The target was a DUF4325 domain-containing protein from Aquiflexum balticum. Its modelled binding site combined a hydrophobic patch, largely on helices, with neighbouring strands and loops and several positively charged side chains.

Target sequence: MSVTSVFRLRTSVLFVVDIGLLAKKRITILCNCMTINFSHIGNILGARVLGEEIRKEISSALARNEFVTFDFSGVDFISHGFADECFGKLLLTMKIEELKKKTTFKNANTLVKRTIAFALKERLLQLKSV

The starting binder was a nanobody (VHH): QVQLQESGGGLVQAGGSLRLSCAVSGSISSIDSTGWYRQAPGKQREFVASIDSRGRTYYRDSVKGRFTISRDNAKNTVYLQMNSLKPEDTAVYYCNADLGWLSRLAGDPDYWGQGTQVTVSS

Predicted structure:
Amino acid sequence: MSVTSVFRLRTSVLFVVDIGLLAKKRITILCNCMTINFSHIGNILGARVLGEEIRKEISSALARNEFVTFDFSGVDFISHGFADECFGKLLLTMKIEELKKKTTFKNANTLVKRTIAFALKERLLQLKSV
Amino acid sequence: QVQLQESGGGLVQAGGSLRLSCAVSGSISSIDSTGWYRQAPGKQREFVASIDSRGRTYYRDSVKGRFTISRDNAKNTVYLQMNSLKPEDTAVYYCNADLGWLSRLAGDPDYWGQGTQVTVSS
Repeated sequence: MSVTSVFRLRTSVLFVVDIGLLAKKRITILCNCMTINFSHIGNILGARVLGEEIRKEISSALARNEFVTFDFSGVDFISHGFADECFGKLLLTMKIEELKKKTTFKNANTLVKRTIAFALKERLLQLKSV
Repeated sequence: QVQLQESGGGLVQAGGSLRLSCAVSGSISSIDSTGWYRQAPGKQREFVASIDSRGRTYYRDSVKGRFTISRDNAKNTVYLQMNSLKPEDTAVYYCNADLGWLSRLAGDPDYWGQGTQVTVSS
């Protein structure tokens, strides 16, 4: 299973453009949106290398001003290492407030949410210590 | 505060249909997603379906094509239409409202209904 197949679930600008052409009038473009479905990678996510690869795709999408949805339906567990590589390290190049504005998490169980939040909080504390 | 009240559960034969309802009240504008989870005896609670504030829907793979989640904004009610029910769908179904941004940075601010029993006989 490859990271590439995860990104094929993008909700795309192409759909919005097609609707605009049919209406024959300019319409308000909805968000440029991307969904990452983590259960397509696995039900248990533990590898730092995998987290790093996904983070690069997230960073690329955010740099293009895409709104990113993280869908964790069907994911039972993630390791701290995966959570830090995938999400925590985003804070090395962007502020938490920007991440909150450009992303959302869906359908994650309590353990997964706590693990991600812990990784983010650890990075926030690291960045405040000088 | 958000309050959730489920209804529509019951006993149905395999292959049958049920529609669950979740009436939502309180601080509705703060909700990011409303959805359904289920728990069978001796098992962990598992995700079934959700609908977010933008109207996007999400499904557990095992229910795709059989279950449909929808929202009536005028009634502040979320529905789960369950078709082609199987005995393995037997569970208590819980409505959940998630307030978003990683469940308010994992202080776990989400809300749950009381649950409604769905029993699918073979």

Structures and effects on binding were all computed predictions, and nothing was measured. Numbering is sequential along each chain and follows no antibody scheme.

In the starting model, the nanobody's CDR3 loop covered the hydrophobic patch and reached target Lys113 and Arg114, while CDR1 and CDR2 gathered around target Lys106. Each mutation was made in the running best nanobody, initially the starting design, and judged against it.

## Mutant 1: Tyr58 in CDR2

Changing tyrosine 58 to leucine is expected to hurt binding badly. The tyrosine had rested against target Thr69 and Lys106, and the mutant could not be placed reliably on the target. A broad, flat ring probably covered this strand surface in a way that a shorter, branched side chain could not.

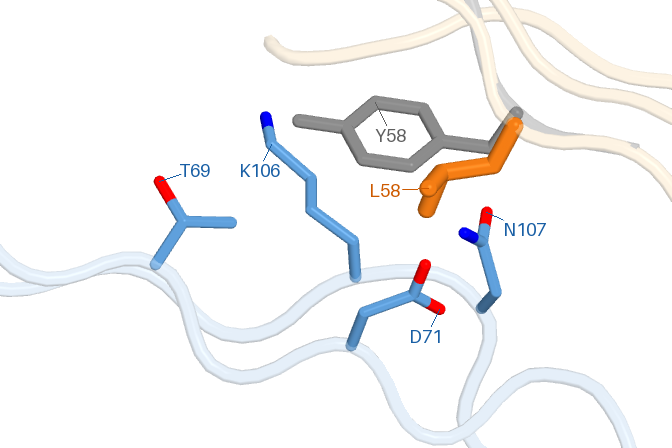
Tyrosine 58 to leucine, overlaid on the earlier pose, with the old side chain gray, the new one orange and target Thr69, Asp71, Lys106 and Asn107 blue. Dashes in these pictures mark polar contacts in a single prediction; the text follows the consensus of the predictions, so the two can differ.

## Mutant 2: Asp108 in CDR3

Aspartate 108 to asparagine is expected to leave binding about the same. The aspartate had formed a salt bridge with target Arg114, whereas the similarly sized but neutral amide made no lasting contact. That salt bridge apparently contributed little, as is common for charge pairs exposed to water. The starting design remained the running best.

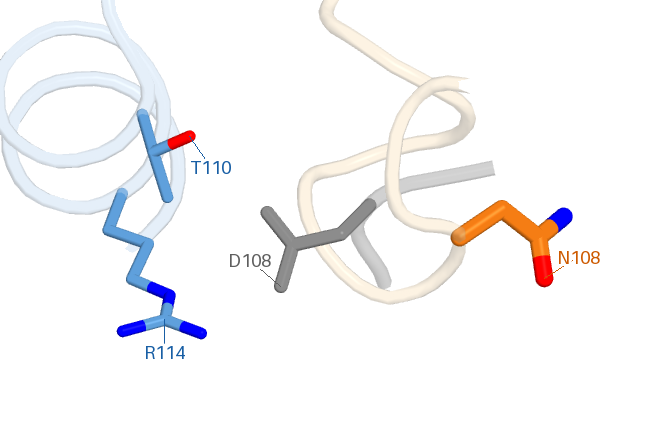
Aspartate 108 to asparagine, beside target Thr110 and Arg114.

## Mutant 3: Trp101 in CDR3

Mutating tryptophan 101 to glutamate is expected to hurt severely. The tryptophan had nestled among target Ile96, Leu99, Lys100, Phe105 and Leu120, with hydrogen bonds to Thr103 and to the backbone of Lys100 and Thr103. No trustworthy complex emerged with glutamate, plausibly because it put a charge in greasy surroundings and left much of the space unfilled.

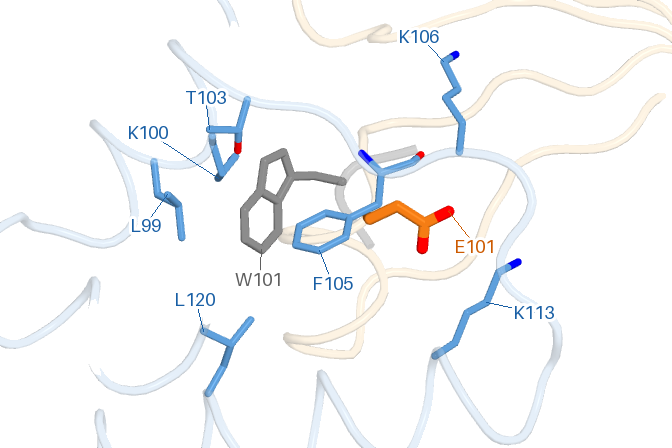
Tryptophan 101 to glutamate, among target residues including Leu99, Lys100, Thr103, Phe105 and Leu120.

## Mutant 4: Ser103 in CDR3

This mutant changed serine 103 to leucine, which is expected to hurt a great deal. The serine had lain against target Lys113 and hydrogen-bonded to it. Leucine has no hydroxyl and needs more room, and either difference could explain why the mutant's placement was uncertain.

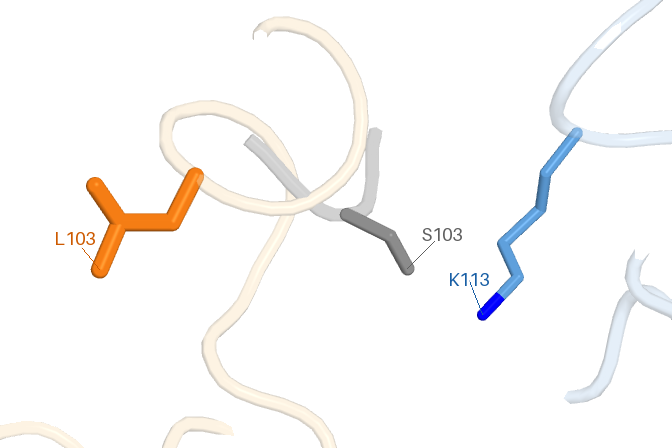
Serine 103 to leucine, superimposed on the earlier pose next to target Lys113.

## Mutant 5: Leu102 in CDR3

Leucine 102 to tyrosine is expected to hurt binding sharply. The leucine had fitted against target Phe105, Lys113, Ile116 and Ala117, a mostly nonpolar setting. The mutant gave no dependable binding geometry, so it is only an inference that the longer, rigid ring and its polar tip did not fit there.

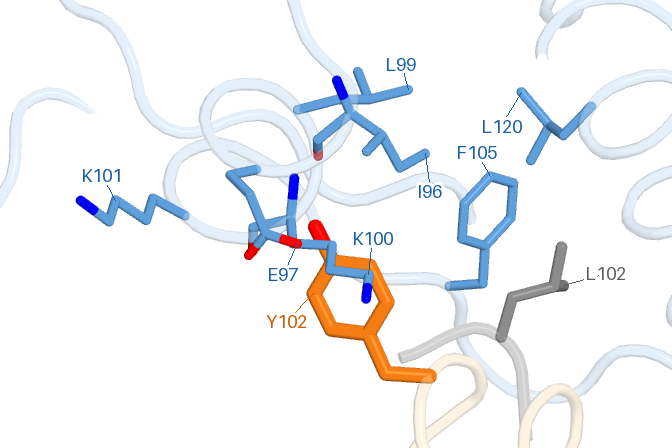
Leucine 102 to tyrosine, overlaid on the earlier pose, with target residues including Ile96, Leu99, Lys100, Phe105 and Leu120.

## Mutant 6: Asp52 in CDR2

Changing aspartate 52 to glutamate is expected to help. Both acids leaned against target Lys106 and formed a salt bridge with it, so the contacts alone did not explain the gain. The extra methylene may have let the carboxylate meet the lysine at a more comfortable angle. Glu52 was carried forward in the new running best.

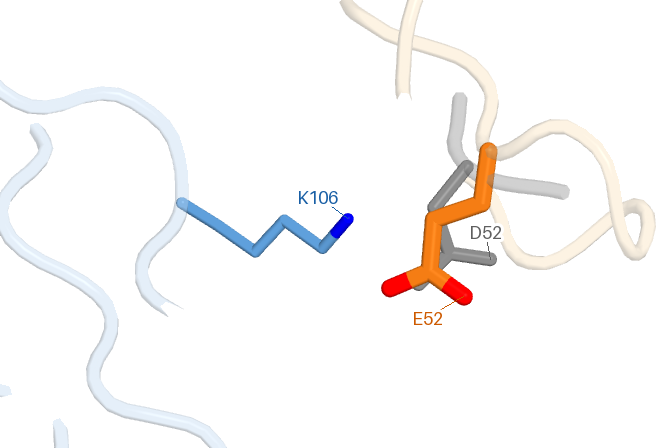
Aspartate 52 to glutamate, next to target Lys106.

## Mutant 7: Arg56 in CDR2

The mutation of arginine 56 to asparagine is expected to hurt. Arginine had made a hydrogen bond to target Thr35, while asparagine found no consistent partner. Although an amide can also donate hydrogen bonds, it was probably too short to span this gap. Arg56 stayed.

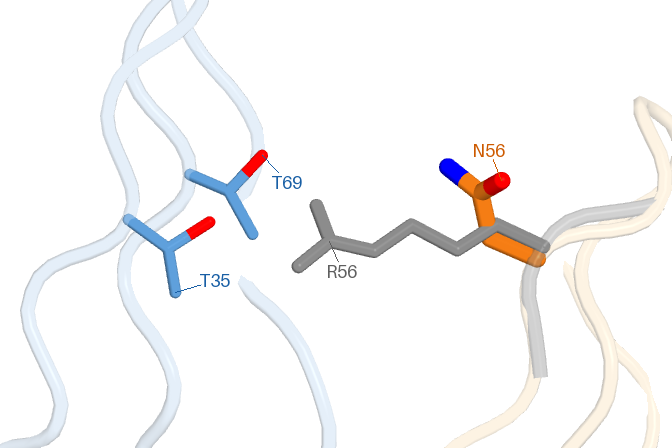
Arginine 56 to asparagine, with target Thr35 and Thr69.

## Mutant 8: Asp108 in CDR3

Aspartate 108 to tyrosine is expected to help binding. The salt bridge to target Arg114 disappeared and the tyrosine made no persistent contact in exchange, leaving the gain unexplained. Simply removing the charge was an unlikely cause, since asparagine had done that without benefit. The ring may instead have influenced the shape of the loop. Tyr108 joined Glu52 in the running best.

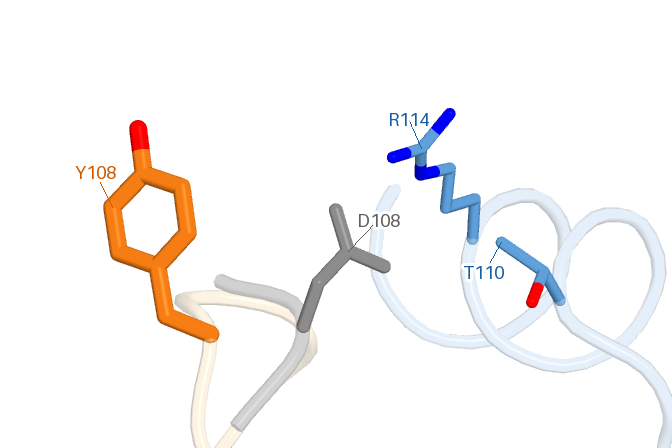
Aspartate 108 to tyrosine, beside target Thr110 and Arg114.

## Mutant 9: Asp98 in CDR3

Changing aspartate 98 to glutamate is expected to hurt greatly. The aspartate had formed a salt bridge with target Lys113, but the glutamate hydrogen-bonded to the backbone of target Asn107 instead. The longer side chain seemingly carried its charge away from the lysine. The same small extension had been favored at position 52, so a conservative swap has to be judged in its own setting.

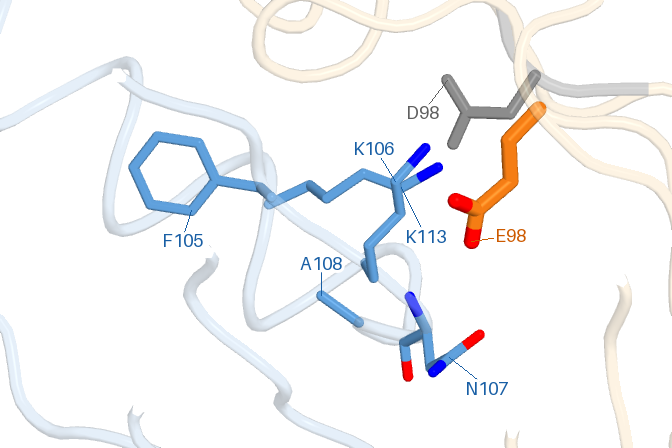
Aspartate 98 to glutamate, with target Phe105, Lys106, Asn107, Ala108 and Lys113.

## Mutant 10: Arg54 in CDR2

A charge reversal, arginine 54 to glutamate, is expected to hurt heavily. The arginine had only grazed target Phe67, yet the mutant had no reliable docked arrangement. So slight a contact did not account for the loss. One possibility is that another acid near the binder's Glu52 and Asp32 upset the local charge balance.

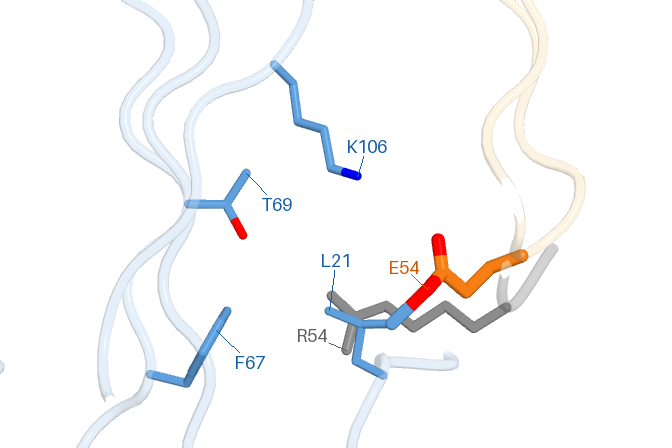
Arginine 54 to glutamate, with target Leu21, Phe67, Thr69 and Lys106.

## Mutant 11: Leu105 in CDR3

Mutating leucine 105 to tryptophan is expected to hurt badly. The leucine had sat on a target helix against Ala117, Leu120 and Lys121, with its backbone hydrogen-bonded to Lys121. With tryptophan the complex became uncertain, suggesting that the indole was too bulky for this spot despite being hydrophobic.

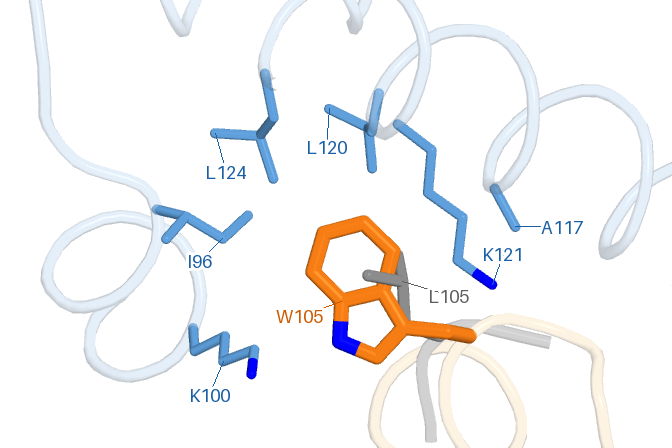
Leucine 105 to tryptophan, near target residues including Ala117, Leu120, Lys121 and Leu124.

## Mutant 12: Ala106 in CDR3

This mutant changed alanine 106 to threonine, which is expected to help. In the running best, the alanine had only brushed target Lys113, Arg114, Ala117 and Lys121, whereas threonine settled against Arg114. The binder's Trp101 also regained a hydrogen bond to target Thr103 that had been present in the starting model. A little more bulk may have filled a gap and seated the whole loop better. Thr106 was kept along with Glu52 and Tyr108.

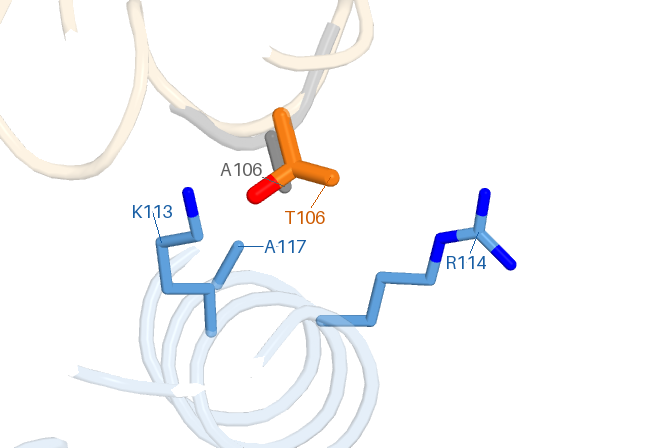
Alanine 106 to threonine, with target Lys113, Arg114 and Ala117.

## Mutant 13: Trp101 in CDR3

Tryptophan 101 to leucine is expected to hurt severely. The indole had spanned the target's hydrophobic patch, including Ile96, Phe105 and Leu120, and the leucine mutant yielded no credible placement. Taken with the glutamate result, this suggested that being nonpolar was not enough. The position probably needed the area of the large ring, its hydrogen-bonding NH, or both.

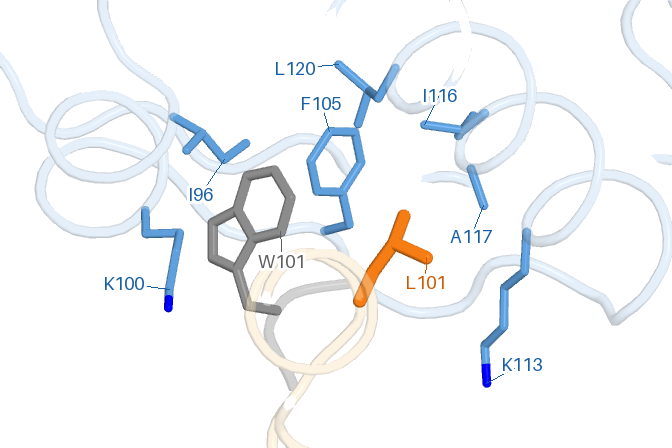
Tryptophan 101 to leucine, among target residues including Ile96, Lys100, Phe105, Ile116 and Leu120.

## Mutant 14: Glu52 in CDR2

Changing glutamate 52 to tyrosine is expected to hurt a great deal. Tyrosine still touched target Lys106 and added a hydrogen bond to the backbone of target Asn107, but the salt bridge was gone. The binder's Asp32 also lost its salt bridge to Lys106, and its Arg56 lost the hydrogen bond to target Thr35. A bulky neutral ring appeared to disturb a polar network that either acid had supported.

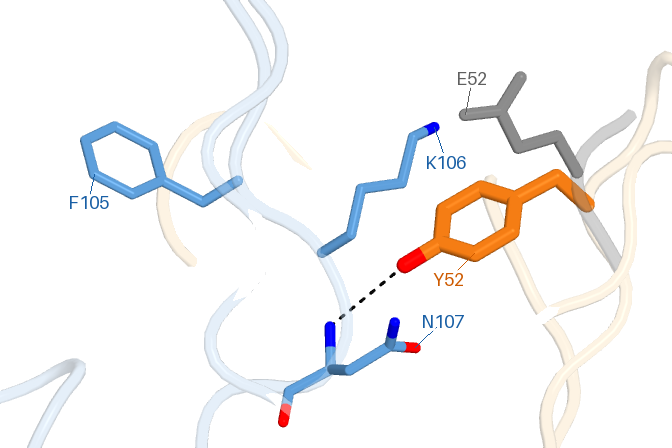
Glutamate 52 to tyrosine, with target Phe105, Lys106 and Asn107.

## Mutant 15: Tyr58 in CDR2

Made this time in the updated running best, tyrosine 58 to leucine is expected to hurt greatly. The ring had covered target Thr69, Asp71, Lys106 and Asn107, and leucine reached only Lys106. Nearby, the binder's Phe47 came away from target Ser73, its Ser50 lost the hydrogen bond to target Asn107, and its Arg56 switched from target Thr35 to Thr69. The tyrosine thus seemed to hold its neighbours in position as well as making its own contacts.

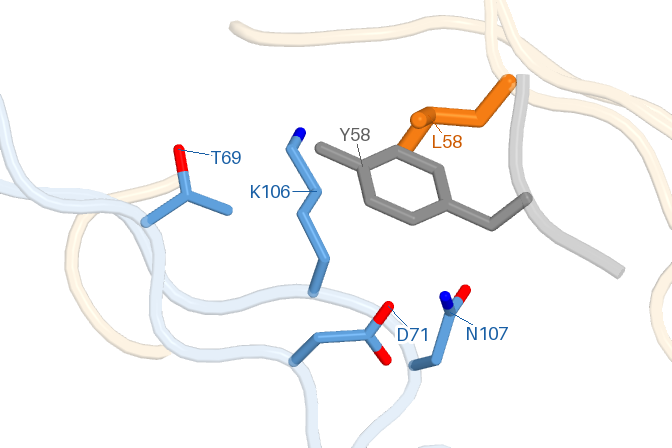
Tyrosine 58 to leucine, with target Thr69, Asp71, Lys106 and Asn107.

## Mutant 16: Ser103 in CDR3

Serine 103 to arginine is expected to hurt binding sharply. The serine had still been tucked against target Lys113 and hydrogen-bonded to it, and the mutant could not be positioned with confidence. Arginine may have been repelled by the lysine, but neutral leucine had also fared poorly, so excess size or loss of the hydroxyl was the simpler shared explanation.

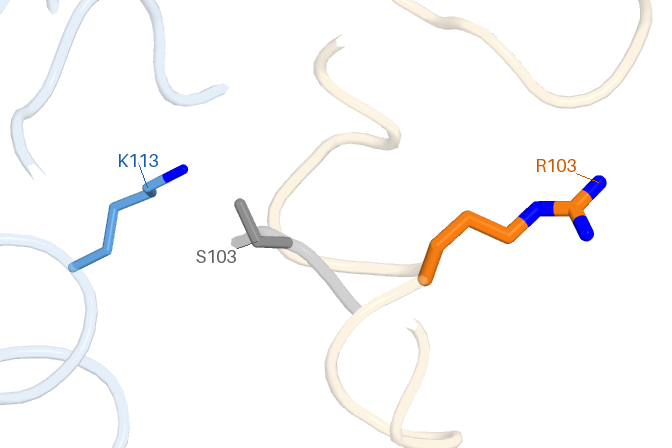
Serine 103 to arginine, superimposed on the earlier pose next to target Lys113.

The best design overall carried aspartate 52 to glutamate, alanine 106 to threonine and aspartate 108 to tyrosine. Together, these mutations are expected to help binding greatly relative to the start.

Final sequence: QVQLQESGGGLVQAGGSLRLSCAVSGSISSIDSTGWYRQAPGKQREFVASIESRGRTYYRDSVKGRFTISRDNAKNTVYLQMNSLKPEDTAVYYCNADLGWLSRLTGYPDYWGQGTQVTVSS

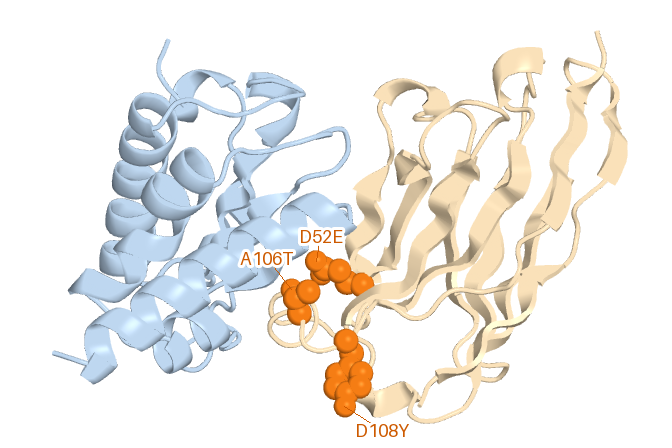
The whole final complex, with the target pale blue, the binder pale orange and the side chains that differ from the start as orange spheres.

The final interface was modelled with confidence. On the target's hydrophobic patch, the predictions favored a large aromatic anchor at binder Trp101, with medium aliphatic side chains at Leu102 and Leu105. Around target Lys113 they favored a short acid at binder position 98 and a small hydroxyl at 103, with the binder's untested Asp110 adding a salt bridge. Threonine at binder position 106 suited target Arg114, while position 108 did not need an acid and did best with tyrosine, for unclear reasons.

Around target Lys106 and Asn107, the predictions favored an acid at binder position 52, preferably glutamate, and a broad ring at 58, supported by the binder's Asp32, Phe47 and Ser50. They also favored keeping binder Arg56, which reached target Thr35, and Arg54. The binder changes they argued against were shrinking the rings at 58 and 101, enlarging 98, 102, 103 or 105, shortening 56, reversing the charge at 54, and trading the acid at 52 for a neutral ring.